# Nanobody side chains at the surface of YqfC

The target was sporulation protein YqfC from Sporosarcina.

Target sequence: MKKLFALHPSITIDEFNSVRITGNYQLTTLTEQSVSLQTDDYALTIRGEDVTVLELTEQHVYISIIELTEVSIRHKPAEEKLYES

Starting nanobody sequence: QVQLQESGGGLVQPGGSLRLSCAASGFTIGPYNMYWVRQAPGEGREWVSVINKSGSVIYYADSVKGRFTIARDNVKNTLYLLMDSLKSDDTAVYYCAATRYYRATGLAETHWGQGTQVTVSS

Backbone model:
């Protein structure tokens, strides 16, 4: 199976008060102070105050965060990428 | 008047089921992302479930996956939460919320309901 690289996620942090993700993603945790999600290649955790989901579609999520305190981005382990892109 | 009104809460035994409803008046829910949020005594808020405006993206907290189902009926202007296999840890006030983002102004509009109490005890 051929994976379409045109679906690569884009992660943008604007003014340290919002985060926009495009491409494939899956929300894994959503609380008042944090959001965690996965893209094809990365796992992300973002912490702050008053997390609010502004836009939510199959290929796009846009999140507002008051007082951003942490952004963690981890590249997924190699065994999870056994099939080529 | 813009209003979200929750109903369907109550006292239920462990293993039981409840159906929460959230009826909107003064606005239509169609362009809104809809949420169920709960807060137990002494705890922070937990986003239980989110459904986007088209219904194509749904999120459930790990604590409720497989037991709770969110649904929206844009014709009846109502959001639902079907809660099965209830446990004592599900005891909380459940709030309905709606958020719409206006790209032209960069502003978000959020409406909250008053909450409905769910109590799970034997």
């Amino acid at each position: 199976m051929k994976k379409l690289f045109a679906l690569h996620p884009s992660i943008t942090i604007d003014e340290f008060n919002s985060v926009r993700i495009t491409g494939n993603y899956q929300l894994t945790t959503l609380t008042e102070q944090s959001v965690s999600l996965q893209t094809d290649d990365y796992a992300l955790t973002i912490r702050g105050e008053d997390v609010t989901v502004l836009e939510l579609t199959e290929q796009h999520v846009y999140i507002s965060i008051i007082e951003l305190t942490e952004v963690s981005i981890r590249h997924k382990p190699a065994e999870e990428k056994l099939y080529e892109s | 008047q813009v209003q979200l009104q929750e109903s369907g809460g109550g006292l239920v035994q462990p293993g039981g089921s409840l159906r929460l409803s959230c009826a909107a008046s003064g606005f239509t829910i169609g362009p809104y992302n809809m949420y169920w949020v709960r807060q137990a005594p002494g705890e922070g808020r937990e986003w239980v479930s989110v459904i986007n405006k088209s219904g194509s993206v749904i999120y459930y907290a790990d604590s409720v996956k497989g037991r709770f189902t969110i649904a929206r009926d844009n014709v009846k202007n109502t959001l639902y939460l079907l809660m099965d296999s209830l446990k004592s840890d599900d005891t909380a006030v459940y709030y309905c919320a709606a958020t719409r983002y206006y790209r032209a102004t960069g502003l978000a509009e959020t409406h909250w309901g008053q909450g409905t109490q769910v109590t799970v005890s034997s």

All structures and binding outcomes described here were predicted by computation, and none was measured in an experiment.

## CDR2 and the target's strands

The first candidate carried V50W/Y59I in the nanobody's CDR2 (residues are numbered sequentially along each chain), and its computed binding went down sharply from that of the parent sequence, here the starting design. V50 had only grazed target L30 and L56, while Y59 had rested on target L27, T29 and L30 and hydrogen-bonded to the L30 backbone. The candidate had no reliable bound structure. Tryptophan may have crowded position 50, or isoleucine may have been a poor substitute for the tyrosine's ring and hydroxyl.

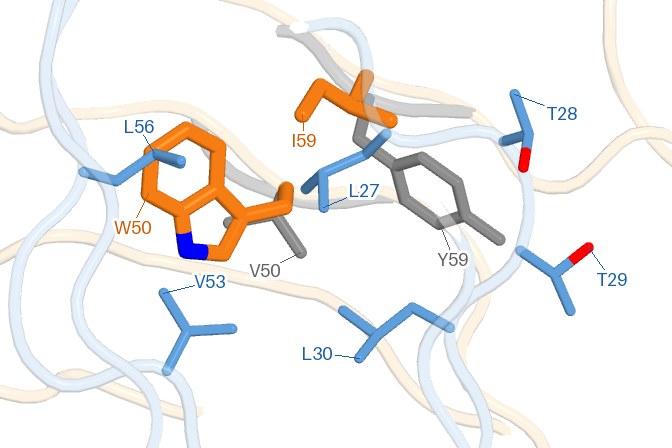
V50W/Y59I overlaid on the parent's pose near target L27, T29, L30 and L56, with old side chains gray, new ones orange and target residues blue. In every panel, a dashed line is a polar contact in that particular model; the text follows the consensus of the predictions, so the two can differ.

With V57L/Y101E, predicted affinity fell steeply. Binder V57 had lain against target L56, T57 and E58, and Y101 in CDR3 against target L54, E55 and Y62. The new contacts could not be modelled with confidence, but a glutamate at 101 would have put negative charge beside target E55, making repulsion a plausible contributor.

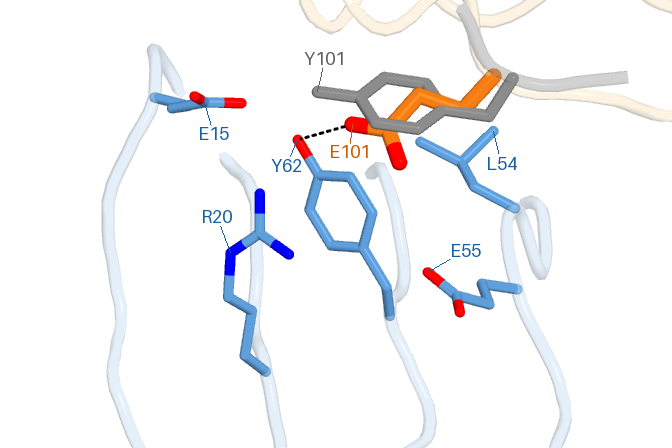
Y101E beside target R20, L54, E55 and Y62.

V57I/Y101H was inferior to the parent sequence by the score. It altered the same contacts, with target L56 to E58 and with target L54, E55 and Y62, and its placement was also uncertain. Histidine is smaller than tyrosine and usually neutral, so it may have given up packing without adding repulsion. That would fit the milder loss, although position 57 differed too.

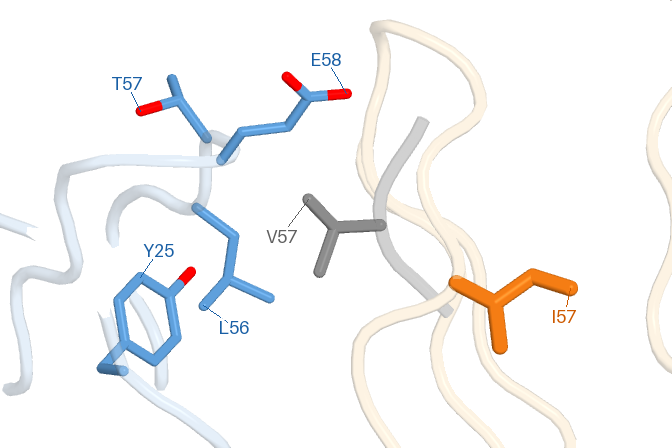
V57I beside target Y25, L56, T57 and E58.

## CDR3 and CDR1 around target L54 and E55

Predicted affinity rose with Y101R/G106Y, and this candidate became the parent sequence. R101 kept the tyrosine's packing against target L54, E55 and Y62 and added a salt bridge to E55, despite lying near the target's positive R20. Arginine can do both jobs because its charge sits at the end of a long aliphatic stem. Where G106 had made no lasting contact, Y106 leaned on target N17 and formed a backbone hydrogen bond to target S64.

Elsewhere, binder R103 lost both its salt bridge to target E55 and its proximity to target R20, while framework R45 gained a salt bridge to target E32. The improvement could not be assigned to either mutation alone.

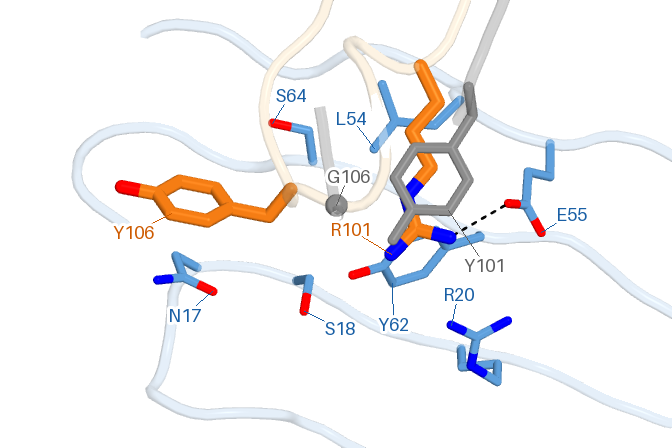
Y101R/G106Y with target N17, R20, L54, E55, Y62 and S64.

N33S/R100E sent computed binding far down. N33 in CDR1 had hydrogen-bonded to the backbone of target L54, a residue that binder R100 only brushed. No dependable complex emerged. Serine may have been too short to keep the bond, and the charge reversal may have been unwelcome near target E55.

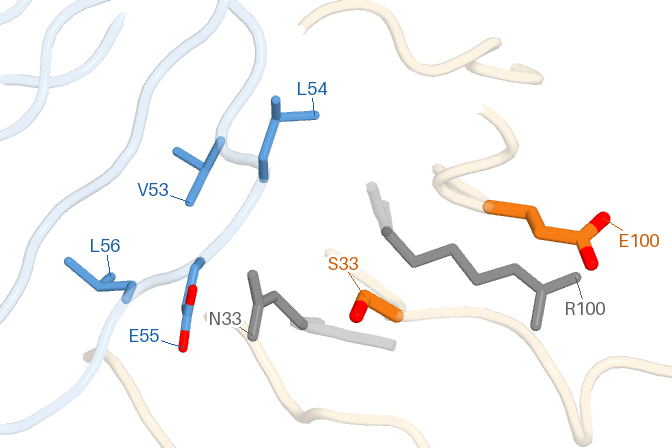
N33S/R100E along target V53, L54, E55 and L56.

The candidate with R101S/A108I was far inferior by the score. R101 had supplied the salt bridge to target E55 and packing on target L54, E55 and Y62, while A108 had sat against target T52. The new side chains could not be placed reliably, but serine has neither the reach nor the charge of arginine, and isoleucine may have been too bulky at 108.

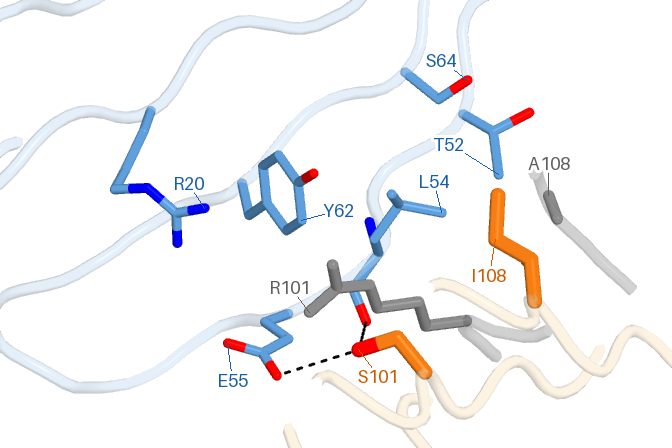
R101S/A108I with target R20, T52, L54, E55 and Y62.

## Target L27 to L30 and T52 to E58

N33I/Y59W produced a large rise in predicted affinity, and both mutations entered the parent sequence. Binder position 33 traded its hydrogen bond to the target L54 backbone for packing along target V53, L54 and E55. Y59, which in the preceding parent's model lay on target Y25, Q26 and L27, gave way to a tryptophan that covered target L27 through L30 and hydrogen-bonded to the T28 backbone. Binder R101 gained a hydrogen bond to target Y62 and lost its packing on target E55.

Both mutations probably buried more surface. Tryptophan's indole also combines a broad face with an NH donor, a useful pairing against exposed backbone.

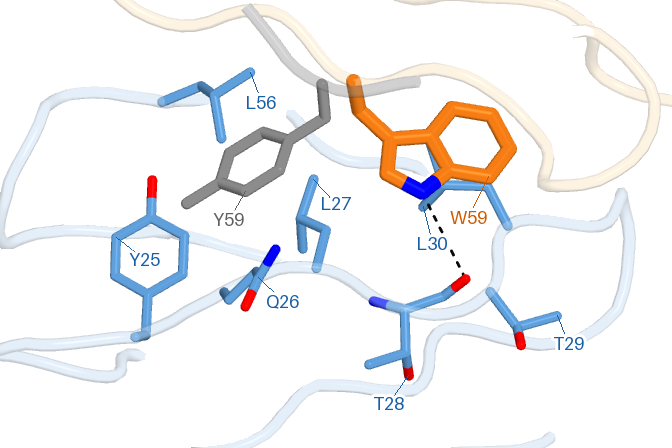
Y59W beside target Y25 through L30 and L56.

Computed binding went down heavily with N52V/V57L. Binder N52 had packed against target L56 and hydrogen-bonded to its backbone, next to the contact of binder V57 with target L56 to E58. The candidate yielded no trustworthy pose. A valine side chain cannot make asparagine's hydrogen bond, which may explain part of the loss, though the longer leucine could also have fitted badly.

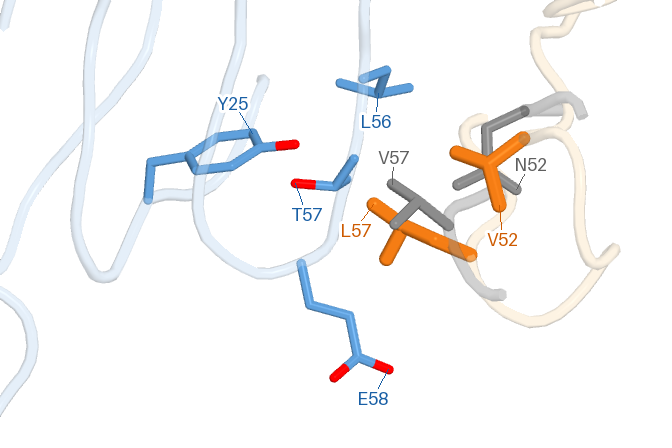
N52V/V57L with target Y25, L56, T57 and E58.

For S56K/A108F, predicted affinity fell a long way. Binder S56 had lightly touched target E58, but K56 found no steady partner despite the opposite charge on offer. F108 pressed on target T52, L54 and S64, where alanine had only skimmed T52 and L54, and binder R45 gained packing on target E32. However, binder V50 came off target L30, and the hydrogen bonds from W59 to target T28 and from R101 to target Y62 disappeared. The large ring may have won local contact by shifting the rest of the nanobody.

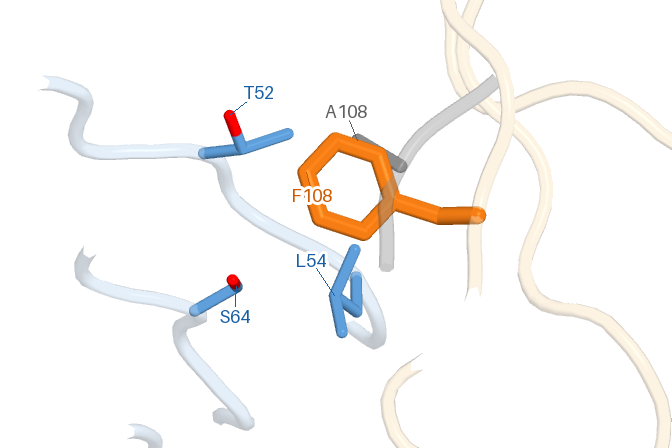
A108F with target T52, L54 and S64.

## CDR3 near target Y62 and S64, and the neighbouring loops

By the score, R101G/L107V was greatly inferior to the parent sequence. Glycine kept only a faint touch on target L54, giving up arginine's salt bridge to target E55 and its packing and hydrogen bond with target Y62. V107 lost the leucine's marginal contacts with target L54 and S64. Binder R103 moved onto target Y62, near the like-charged R20, and A108 settled on target T52, while W59 lost its hold on target T28. The removal of R101 looked the likelier cause, although it was not tested alone.

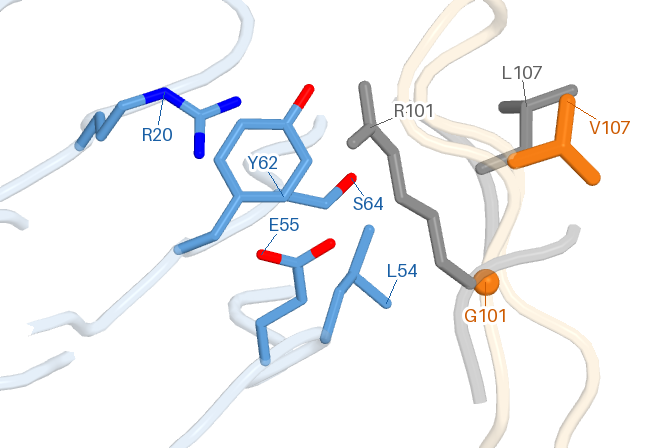
R101G/L107V with target R20, L54, E55, Y62 and S64.

W59P/L107Y brought a steep fall in predicted affinity. W59 had spanned target L27 to L30, whereas L107 had scarcely reached target L54 and S64. No convincing bound arrangement was found. Proline could supply neither the indole's surface nor its hydrogen bond and may have distorted the binder's backbone, while the effect of Y107 remained unknown.

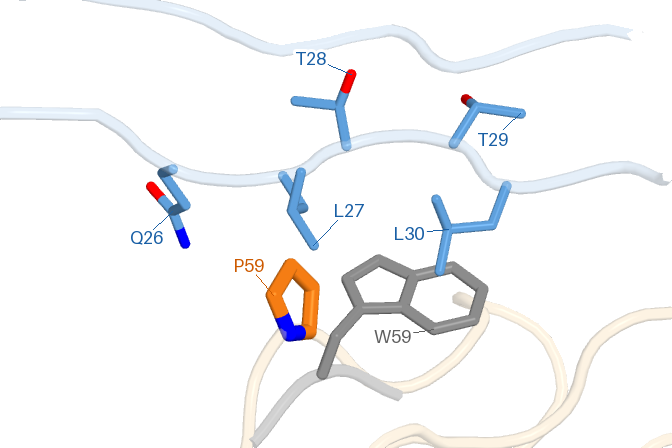
W59P overlaid on the parent's pose beside target Q26 through L30.

I33N/Y106G restored two starting residues, and computed binding went far down. N33 recovered its hydrogen bond to the target L54 backbone in place of isoleucine's packing on target V53 to E55, and G106 lost the contacts with target N17 and S64. Binder R103 regained its salt bridge to target E55, but V50 left target L30, and the hydrogen bonds from W59 to target T28 and R101 to target Y62 were lost. Keeping W59 and R101 was therefore not enough to maintain the predicted affinity.

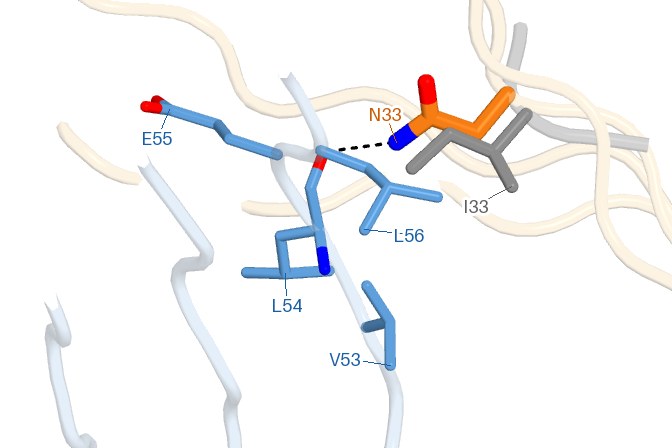
I33N along target V53, L54, E55 and L56.

## The strand ends near target T52 and E58

The S56K/A108Y candidate was markedly inferior by the score. K56 again lost serine's light touch on target E58, and Y108, like phenylalanine, turned alanine's faint contacts into packing on target T52, L54 and S64. Binder Y35, T99 and R101 gained packing on target V53, T52 and E55, respectively, yet V50 parted from target L30 and W59 from target T28. This repeated pattern suggested that a ring at 108 pulled CDR2 out of position, although both candidates also shared K56.

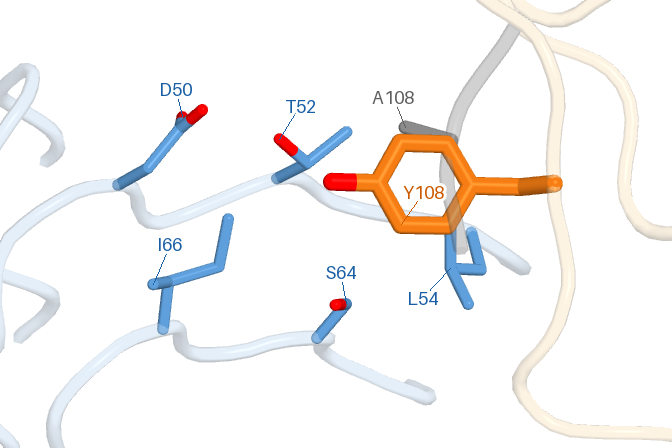
A108Y with target D50, T52, L54, S64 and I66.

With S56T/T99V, computed binding went up, and the pair was carried into the parent sequence. Binder T56 hydrogen-bonded to target E58, which serine had only brushed. Threonine keeps the hydroxyl and adds a methyl group that may have helped to orient it. V99 touched target T52, V53 and L54 as lightly as T99 had, so its contacts did not explain any benefit. Binder R101 also regained packing on target E55.

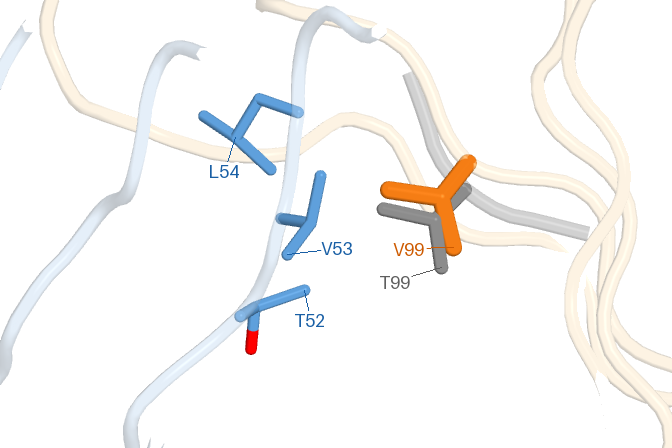
T99V beside target T52, V53 and L54.

## Binder position 59 and the target's L27 to L30 strand

Predicted affinity fell sharply with W59Y/Y106G. Y59 lay on target L27, T29 and L30 and bonded to the L30 backbone, but lacked tryptophan's contacts with target T28. G106 again gave up target N17 and S64. Binder V50 lost its packing on target L30 and L56, and R101 its hydrogen bond to target Y62, while A108 gained packing on target L54. Smaller residues at two separate sites appeared to loosen the interface between them.

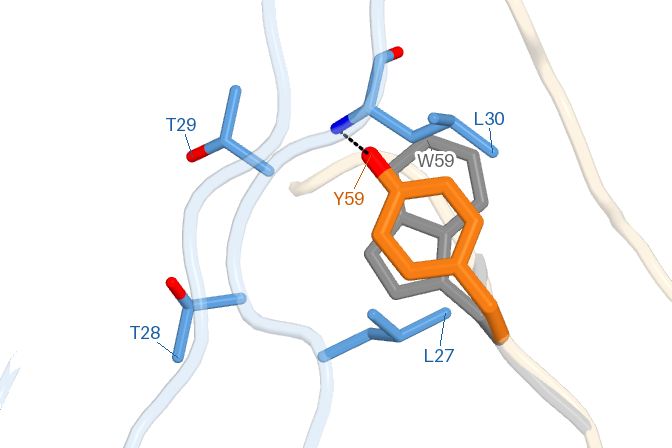
W59Y with target L27, T28, T29 and L30.

V57I/W59V was far inferior to the parent sequence by the score. I57 kept valine's contacts with target L56, T57 and E58. V59, in contrast, reached only target L27, losing the rest of the strand and the hydrogen bond to target T28, and framework W47 came away from target E32. These changes pointed to position 59 as the probable source of the loss.

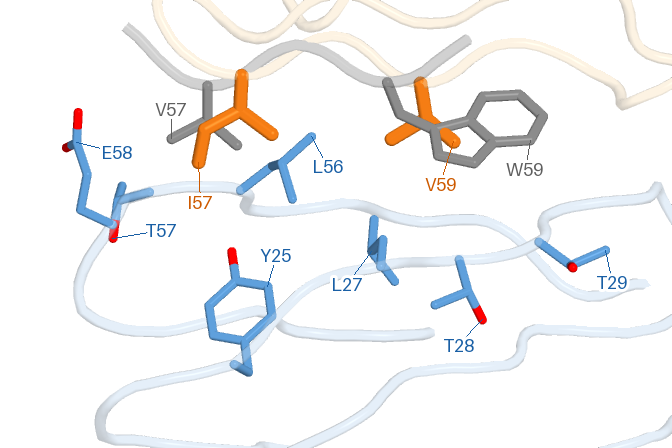
V57I/W59V with target L27, T28, T29, L56, T57 and E58.

I33T/W59Y took computed binding down by a wide margin. I33 had covered target V53 through L56, and W59 had covered target L27 through L30 while bonding to the T28 backbone. The candidate could not be positioned with confidence. Both replacements were smaller and more polar, so they presumably buried less of these strands.

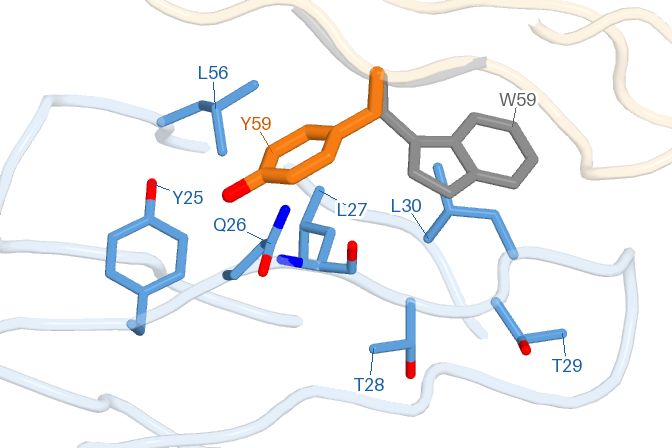
W59Y overlaid on the parent's pose near target Y25 through L30 and L56.

## The whole interface

The best design was the S56T/T99V candidate, which carried N33I/S56T/Y59W/T99V/Y101R/G106Y relative to the start. Its predicted affinity was far above that of the starting nanobody, and its interface was modelled with confidence.

Final nanobody sequence: QVQLQESGGGLVQPGGSLRLSCAASGFTIGPYIMYWVRQAPGEGREWVSVINKSGTVIWYADSVKGRFTIARDNVKNTLYLLMDSLKSDDTAVYYCAAVRRYRATYLAETHWGQGTQVTVSS

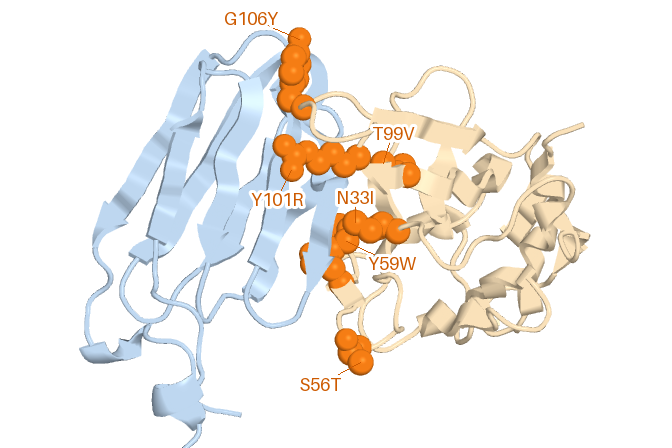
The final complex, with the target pale blue, the binder pale orange and side chains that differ from the start shown as orange spheres.

The predictions favored a binder that covered the target's strands with nonpolar surface while hydrogen-bonding to their backbone. Along target L27 to E32, this meant tryptophan at binder position 59, supported by a compact V50, the aromatic W47 and a salt bridge from R45. Along target V53 to E58, it meant branched hydrophobic residues at binder positions 33 and 57, hydrogen bonds to the target backbone from Y35 and N52, and a small hydroxyl-bearing threonine at 56. In CDR3, the models preferred a long, positive arginine at 101 for target E55 and Y62, and tyrosine at 106 beside target N17 and S64.

The predictions disfavored candidates with smaller residues at binder position 59, small polar ones at 33, short or acidic ones at 101, glycine at 106, lysine at 56, or added bulk at 50, 57 or 108. Because the mutations came in pairs, each of these preferences remained an inference. New local contacts did not raise computed binding when the hold of W59 on the target's T28 backbone was lost along the way.